A methionine on one helix of archaeal adenylate kinase, the target, stood out as a hydrophobic residue in a site rich in charged side chains. Variants of a 94-residue minibinder were compared at this site.

Target sequence: MNLVLLGPPGTGKGTIAKFIETTFKCTHVSTGDLLRDEVAKKTEIGLKVEPIMKDGKLVSDSIVLDILKKRLNEFNGYFILDGFPRNLAQGKMLDHLLDELKISLDVVLEIDSPVDVIVKRLSARRQCVDCKRIYGLDVPSKNEGLCDDCGGKTILRADDKPEIVEKRLNLYNETTKPLSDFYNEKGLLVKVDGNRTLQEIFSEVEKTLKKFESD

Starting binder sequence: SIFFDIMDEARNKLADILNDENLSEKEKEKKLEELYENLRLFGDQFYGEDSEYAFYMIDIIDQAIEEARAAGGKEDPKDVFDRVLGRYKKYIKQ

Structure prediction before any mutation:
């Protein structure tokens, strides 16, 4: 099955993508990984992209699609696409690309978490200033404010401050809602309740996706 | 590496904002928020939202802004940035 993964930050999308990859015969395809690979291998696209990235600028959607097209043409098997699309315009561009390649998209899996749940998870997250290990509600440190590995202080990351998280979630909802509606109108959207433990989410995801494991 | 090239650009922008005598404090605050958000968006595209490297970028710029503002012009914002970045260098592969 070919799959697109959607979800706001702090929902464990990467962990869920890895679970799907190991449980089903599909490959996690991240557009960030593809960009880094093109740059590292000094491909024609990589040489074009590298100066844009060194200037701190975003790579255009058209270049991201070119890299994705190249990867999907070289790829034999099923994929989990992560990081693209993130808005309606990108969703339509992907739809056109997949139609051109004669690839069917089987499901769009959206991790649906309430804002207050995401704010709680991210604002509880702490990072050791010395060894950079991450702690949170799922993996608390033994001693509050201290790292289990090295004894260093743990701090709230800037990106995890409640006001920053709330801004990111509002932006996510504004840009992703039309994308979700687009896929729902096509009959592709499946929502998973992100207000659960990771193990409960894994169980629901596995049960949901077995419907598409026809081959 | 791309990481350090991006951080060098952020370093220069931080200094340009804080050293611009033609900007009000409100204008500086807005430009610093834009710098922070642009770096966050870049980290998300290039490294991914949950990547350690994306998080390091945000941690570095936030601390550099805070420490440079606390210095109150007594220290070059670039020197502040370099000190903050130095705390992360052993965790960043070249």
């Amino acid at each position: 099955m070919n799959l697109v993964l959607l979800g706001p930050p702090g929902t464990g999308k990467g962990t869920i993508a890895k679970f799907i990859e190991t449980t089903f015969k599909c490959t996690h395809v991240s557009t960030g990984d593809l960009l880094r690979d093109e740059v590292a291998k000094k491909t024609e696209i990589g040489l074009k992209v590298e100066p844009i990235m060194k200037d701190g600028k975003l790579v255009s959607d058209s270049i991201v699609l070119d890299i994705l097209k190249k990867r999907l043409n070289e790829f034999n098997g099923y994929f989990i696409l992560d990081g693209f699309p993130r808005n309606l315009a990108q969703g339509k561009m992907l739809d056109h690309l997949l139609d051109e390649l004669k690839i069917s998209l089987d499901v769009v899996l959206e991790i649906d978490s309430p804002v207050d749940v995401i704010v709680k998870r991210l604002s509880a997250r702490r990072q050791c200033v010395d060894c950079k290990r991450i702690y949170g509600l799922d993996v608390p440190s033994k001693n509050e404010g201290l790292c289990d590995d090295c004894g260093g202080k743990t701090i709230l990351r800037a990106d995890d401050k409640p006001e920053i998280v709330e801004k990111r979630l509002n932006l996510y909802n504004e840009t992703t809602k039309p994308l979700s509606d687009f896929y729902n109108e096509k009959g592709l959207l499946v929502k998973v309740d992100g207000n659960r433990t990771l193990q409960e989410i894994f169980s629901e995801v596995e049960k949901t996706l077995k419907k598409f494991e026809s081959d | 590496s791309i990481f350090f090239d991006i951080m060098d650009e952020a370093r220069n922008k931080l200094a340009d904002i804080l050293n611009d005598e033609n900007l009000s404090e409100k204008e500086k605050e807005k430009k610093l928020e834009e710098l922070y958000e642009n770096l966050r968006l870049f980290g998300d595209q290039f490294y991914g939202e949950d990547s350690e490297y994306a998080f390091y970028m945000i941690d570095i710029i936030d601390q550099a802004i805070e420490e440079a503002r606390a210095a109150g012009g007594k220290e070059d914002p670039k020197d502040v940035f370099d000190r903050v970045l130095g705390r992360y260098k052993k965790y960043i592969k070249q």

Nothing was measured in a laboratory: all structures and outcomes were computed. Each design was made from, and compared with, the best one so far, called the parent sequence.

## Ile58 to Pro

Mutating Ile58 to Pro, in the binder's third helix, left predicted binding essentially unchanged. Isoleucine lay against target Ala158 and Asp159, whereas proline reached only Asp159. Elsewhere, one salt bridge formed and another broke, possibly offsetting each other. The mutation was not kept.

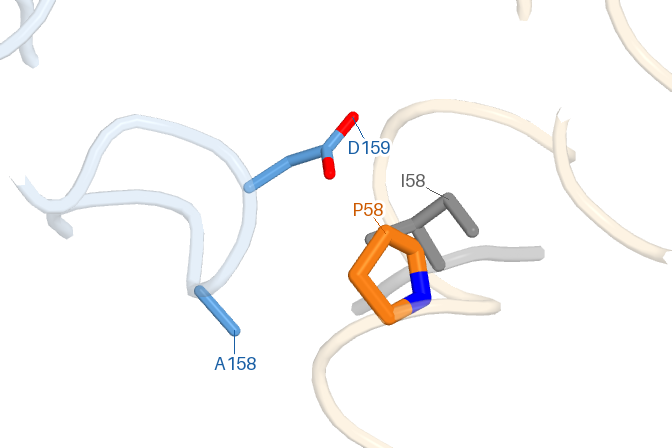
Binder Ile58 (gray) to Pro (orange), with target Ala158 and Asp159 (blue). Throughout, dashed lines are the polar contacts of just the one model drawn; a bond that most other predictions lack is treated as absent in the text.

## Ile58 to Gln

Computationally, the binder carrying Ile58 to Gln bound comparably to the parent sequence, which was retained. Glutamine replaced nonpolar packing with hydrogen bonds to target Arg157 and Asp159, suggesting that either chemistry could serve here.

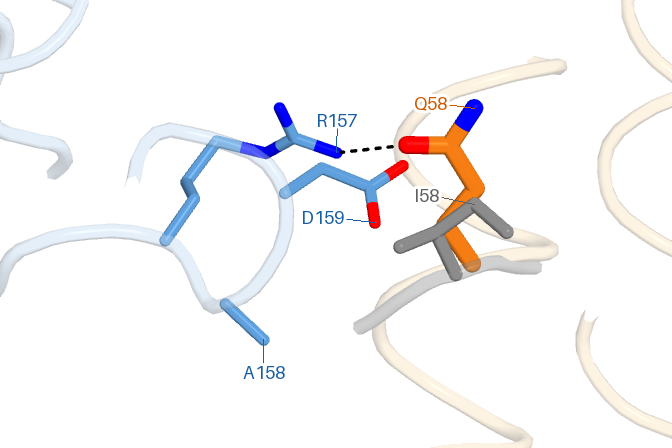
Ile58 to Gln, with target Arg157, Ala158 and Asp159.

## Asp50 to Leu

After mutation of Asp50 to Leu, the binder was predicted to hold the target more loosely than the parent sequence did. This loop aspartate only grazed target Gly14, and the mutant could not be placed reliably, so the contacts did not explain the loss.

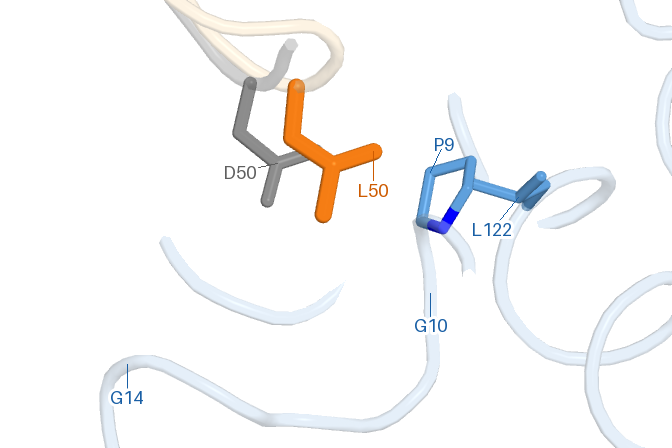
Asp50 to Leu, with target Pro9, Gly10, Gly14 and Leu122.

## Asp44 to Lys and Glu49 to Arg

Carrying Asp44 to Lys and Glu49 to Arg, the binder was expected to attach less firmly. Asp44, in the second helix, had brushed target Arg86, while loop residue Glu49 formed a salt bridge with target Lys13. No dependable binding arrangement emerged. The new positive charges may have been repelled, though neither mutation was tested alone.

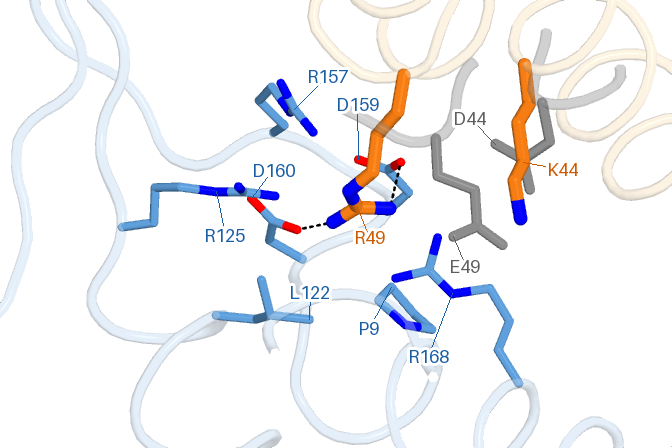
Asp44 to Lys and Glu49 to Arg, with target residues including Pro9, Arg125, Arg157 and Arg168.

## Phe46 to Glu

Phe46 to Glu appeared highly detrimental to predicted binding. From the second helix, phenylalanine rested against target Arg36 and Met53, and its backbone hydrogen-bonded to Arg36. The mutant's placement was uncertain, but a carboxylate probably could not replace that hydrophobic contact, even beside an arginine.

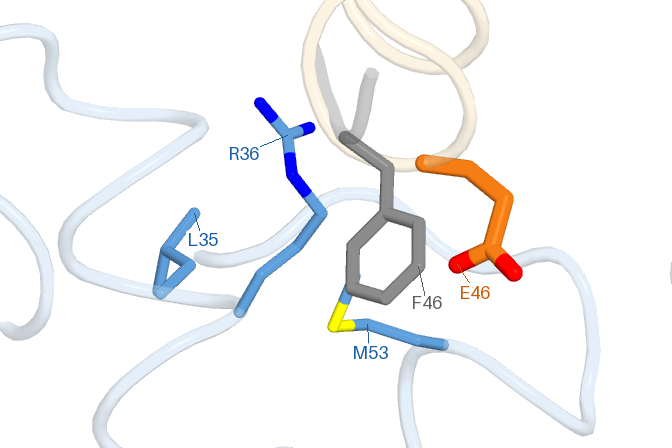
Phe46 to Glu, with target Leu35, Arg36 and Met53.

## Glu9 to Ser

Glu9 to Ser, in the first helix, strengthened predicted binding and was carried forward. Glutamate had scarcely reached target Lys54 and Asp55, whereas serine sat against Asp55 and hydrogen-bonded to it. A small neutral donor plausibly suited this acid better than another negative charge. Binder Glu33 also gained a salt bridge with target Lys167.

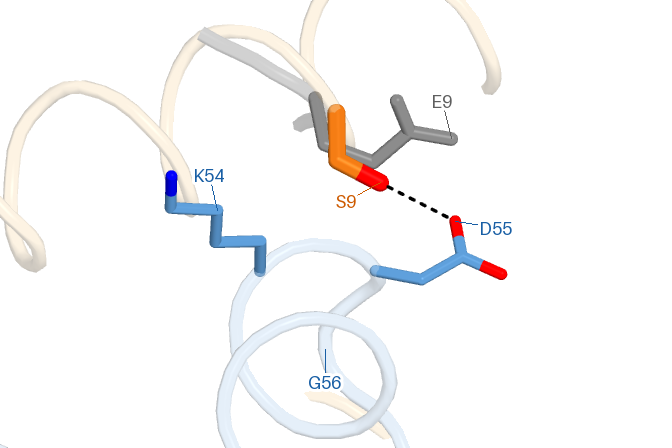
Glu9 to Ser, with target Lys54, Asp55 and Gly56.

## Ile58 to Tyr and Asp62 to Asn

Computationally, the binder carrying Ile58 to Tyr and Asp62 to Asn bound much like the parent sequence, and neither mutation was kept. These third-helix positions still touched target Asp159 and Ala158, respectively. Asparagine gave up the salt bridge to target Lys161, but binder Glu66 took it over, perhaps compensating.

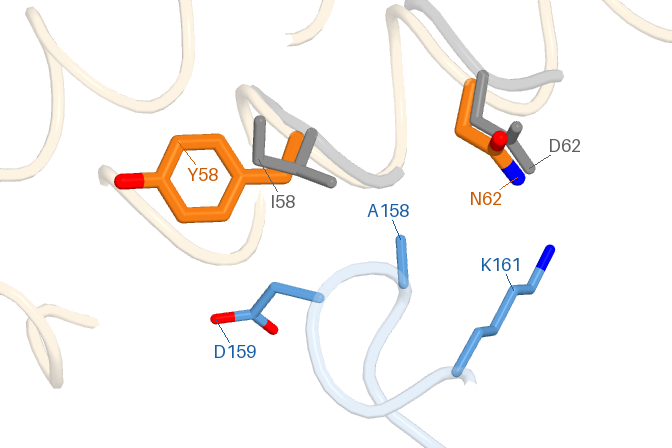
Ile58 to Tyr and Asp62 to Asn, with target Ala158, Asp159 and Lys161.

## Phe55 to Asn

After mutation of Phe55 to Asn, the modelled binder held the target more tightly and became the parent sequence. Asparagine preserved this third-helix contact with target Arg157 and added a hydrogen bond, suggesting that an amide suited the arginine better than a ring did. The hydrogen bond from binder Ser9 to target Asp55 was lost.

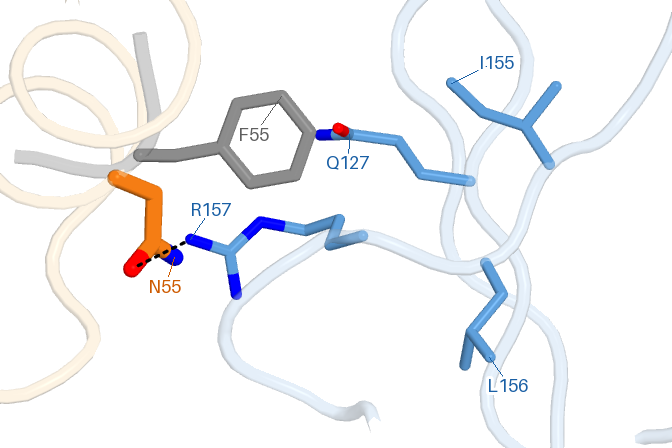
Phe55 to Asn, with target Gln127, Ile155, Leu156 and Arg157.

## Tyr47 to Val

Carrying Tyr47 to Val, the binder was expected to attach far less firmly. Tyrosine, in the second helix, lay against target Arg36, which valine hardly reached. The shorter side chain probably sacrificed useful packing, and its branching may also have disfavored the helix.

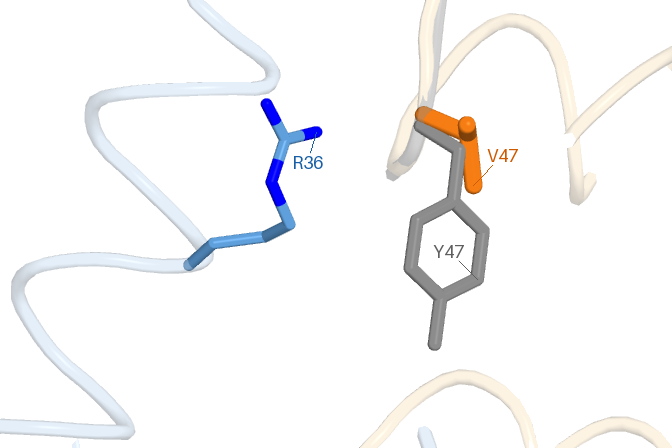
Tyr47 to Val, with target Arg36.

## Tyr91 to Glu

Tyr91 to Glu, in the fourth helix, appeared inconsequential for predicted binding and was not retained. Glutamate stayed against target Lys132 but lost tyrosine's hydrogen bond to the backbone of target Asp130. A new bond from the backbone of binder Arg87 to Lys132 may have compensated.

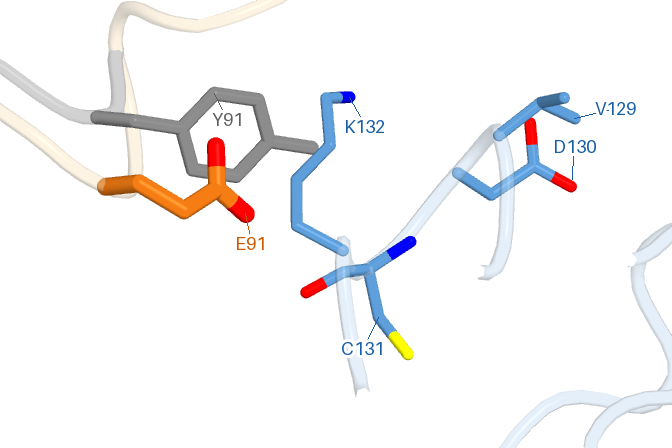
Tyr91 to Glu, with target Val129, Asp130, Cys131 and Lys132.

## Lys13 to Arg

Mutating the binder's Lys13 to Arg left modelled binding about the same, so lysine stayed. This first-helix residue had only skimmed target Asp55, and arginine made no persistent contact, so there was apparently little to lose.

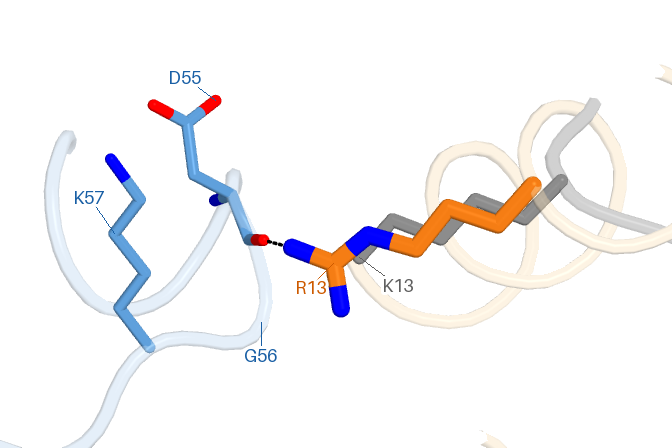
Binder Lys13 to Arg, with target Asp55, Gly56 and Lys57.

## Phe46 to Leu

Computationally, the binder carrying Phe46 to Leu bound favorably compared with the parent sequence and replaced it. Phenylalanine had been contacting target Leu35 and Met53, whereas leucine fitted against Arg36 and Met53 and kept the backbone hydrogen bond to Arg36. Binder Phe42 also gained contact with target Leu58. Together with the glutamate result, this suggested that position 46 needed hydrophobic character but not a ring.

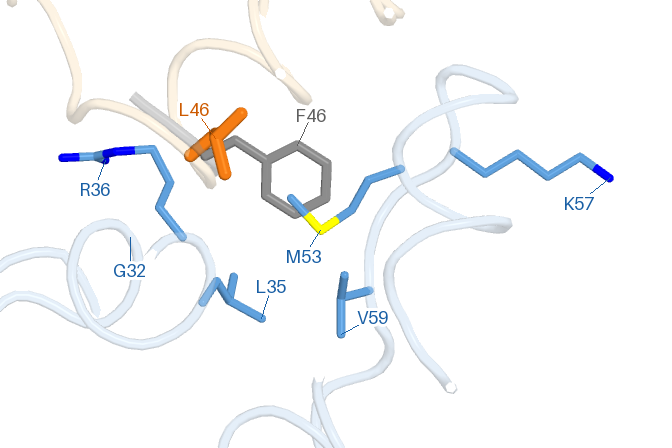
Phe46 to Leu, with target residues including Leu35, Arg36 and Met53.

## Ile2 to Leu

After mutation of Ile2 to Leu, the binder was predicted to hold on about as tightly as the parent sequence, which was retained. This first-helix position kept target Met53 and exchanged Arg36 for Lys54, a modest shift consistent with two similar hydrophobic side chains.

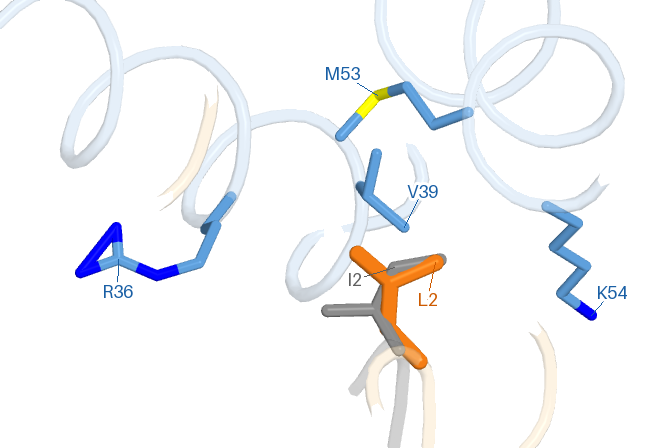
Ile2 to Leu, with target Arg36, Val39, Met53 and Lys54.

## Leu39 to Tyr and Tyr91 to Phe

Carrying Leu39 to Tyr and Tyr91 to Phe, the binder was expected to attach more firmly, and both mutations were kept. In the second helix, Leu39 had lacked a stable target contact, while the longer tyrosine reached target Gly56. Phe91 remained against target Cys131 and Lys132 but, lacking a hydroxyl, lost the bond to the Asp130 backbone. Binder Ser9 regained its hydrogen bond to target Asp55, and binder Lys13 formed a salt bridge with the same residue. Neither mutation could be credited alone.

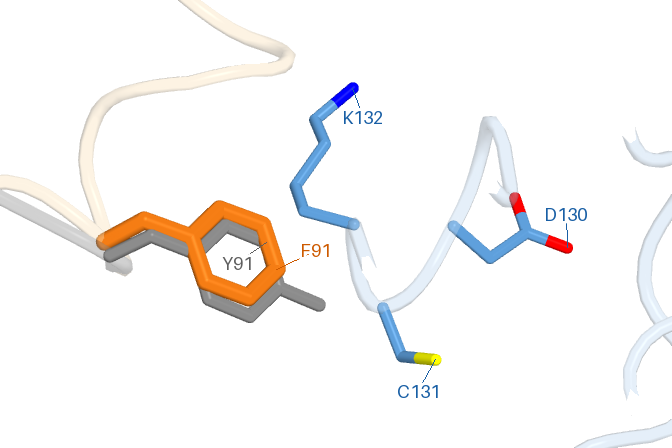
Tyr91 to Phe, with target Asp130, Cys131 and Lys132.

## Asp59 to Pro

Asp59 to Pro appeared severely detrimental to predicted binding and was not kept. This third-helix aspartate lay against target Arg157 and formed a salt bridge with it, whereas proline touched only target Ala158. Salt bridges from binder Arg40 to target Asp159 and from binder Glu49 to target Arg86 also disappeared. The lost charge pairs probably contributed, and proline, which lacks a backbone amide hydrogen, may also have distorted the helix at this position.

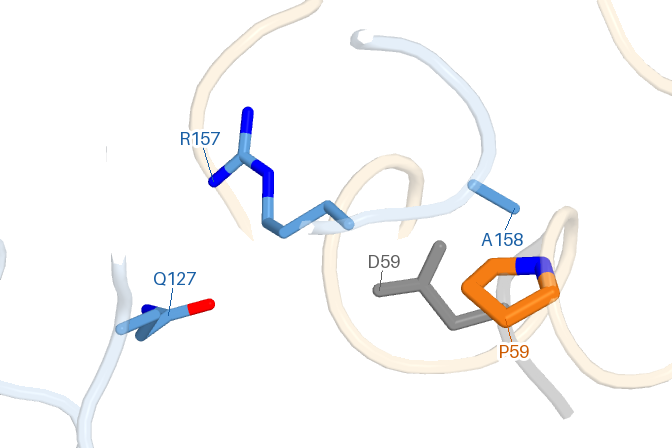
Asp59 to Pro, with target Gln127, Arg157 and Ala158.

## What the predictions favored

The best design combined Glu9 to Ser, Leu39 to Tyr, Phe46 to Leu, Phe55 to Asn and Tyr91 to Phe. Its predicted binding was far better than that of the starting binder, and its interface was modelled with confidence.

Final binder sequence: SIFFDIMDSARNKLADILNDENLSEKEKEKKLEELYENYRLFGDQLYGEDSEYANYMIDIIDQAIEEARAAGGKEDPKDVFDRVLGRYKKFIKQ

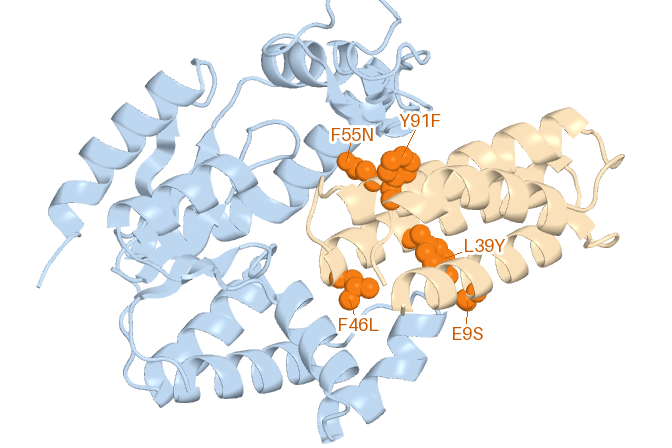
The final complex, with the target pale blue, the binder pale orange and side chains that differ from the start as orange spheres.

The predictions favored a hydrophobic residue at binder position 46, with leucine the best of those tried, against target Arg36 and Met53, and a large side chain such as tyrosine at 47 against Arg36. Target Arg157 was best served by polar partners: asparagine at 55 and aspartate at 59. A small hydrogen-bonding residue at 9 suited target Asp55, and tyrosine at 39 with phenylalanine at 91 helped as a pair. Positions 2, 13, 58 and 62 tolerated the mutations tried.

The predictions disfavored glutamate at 46, valine at 47, leucine at 50, joint charge reversal at 44 and 49, and proline at 59.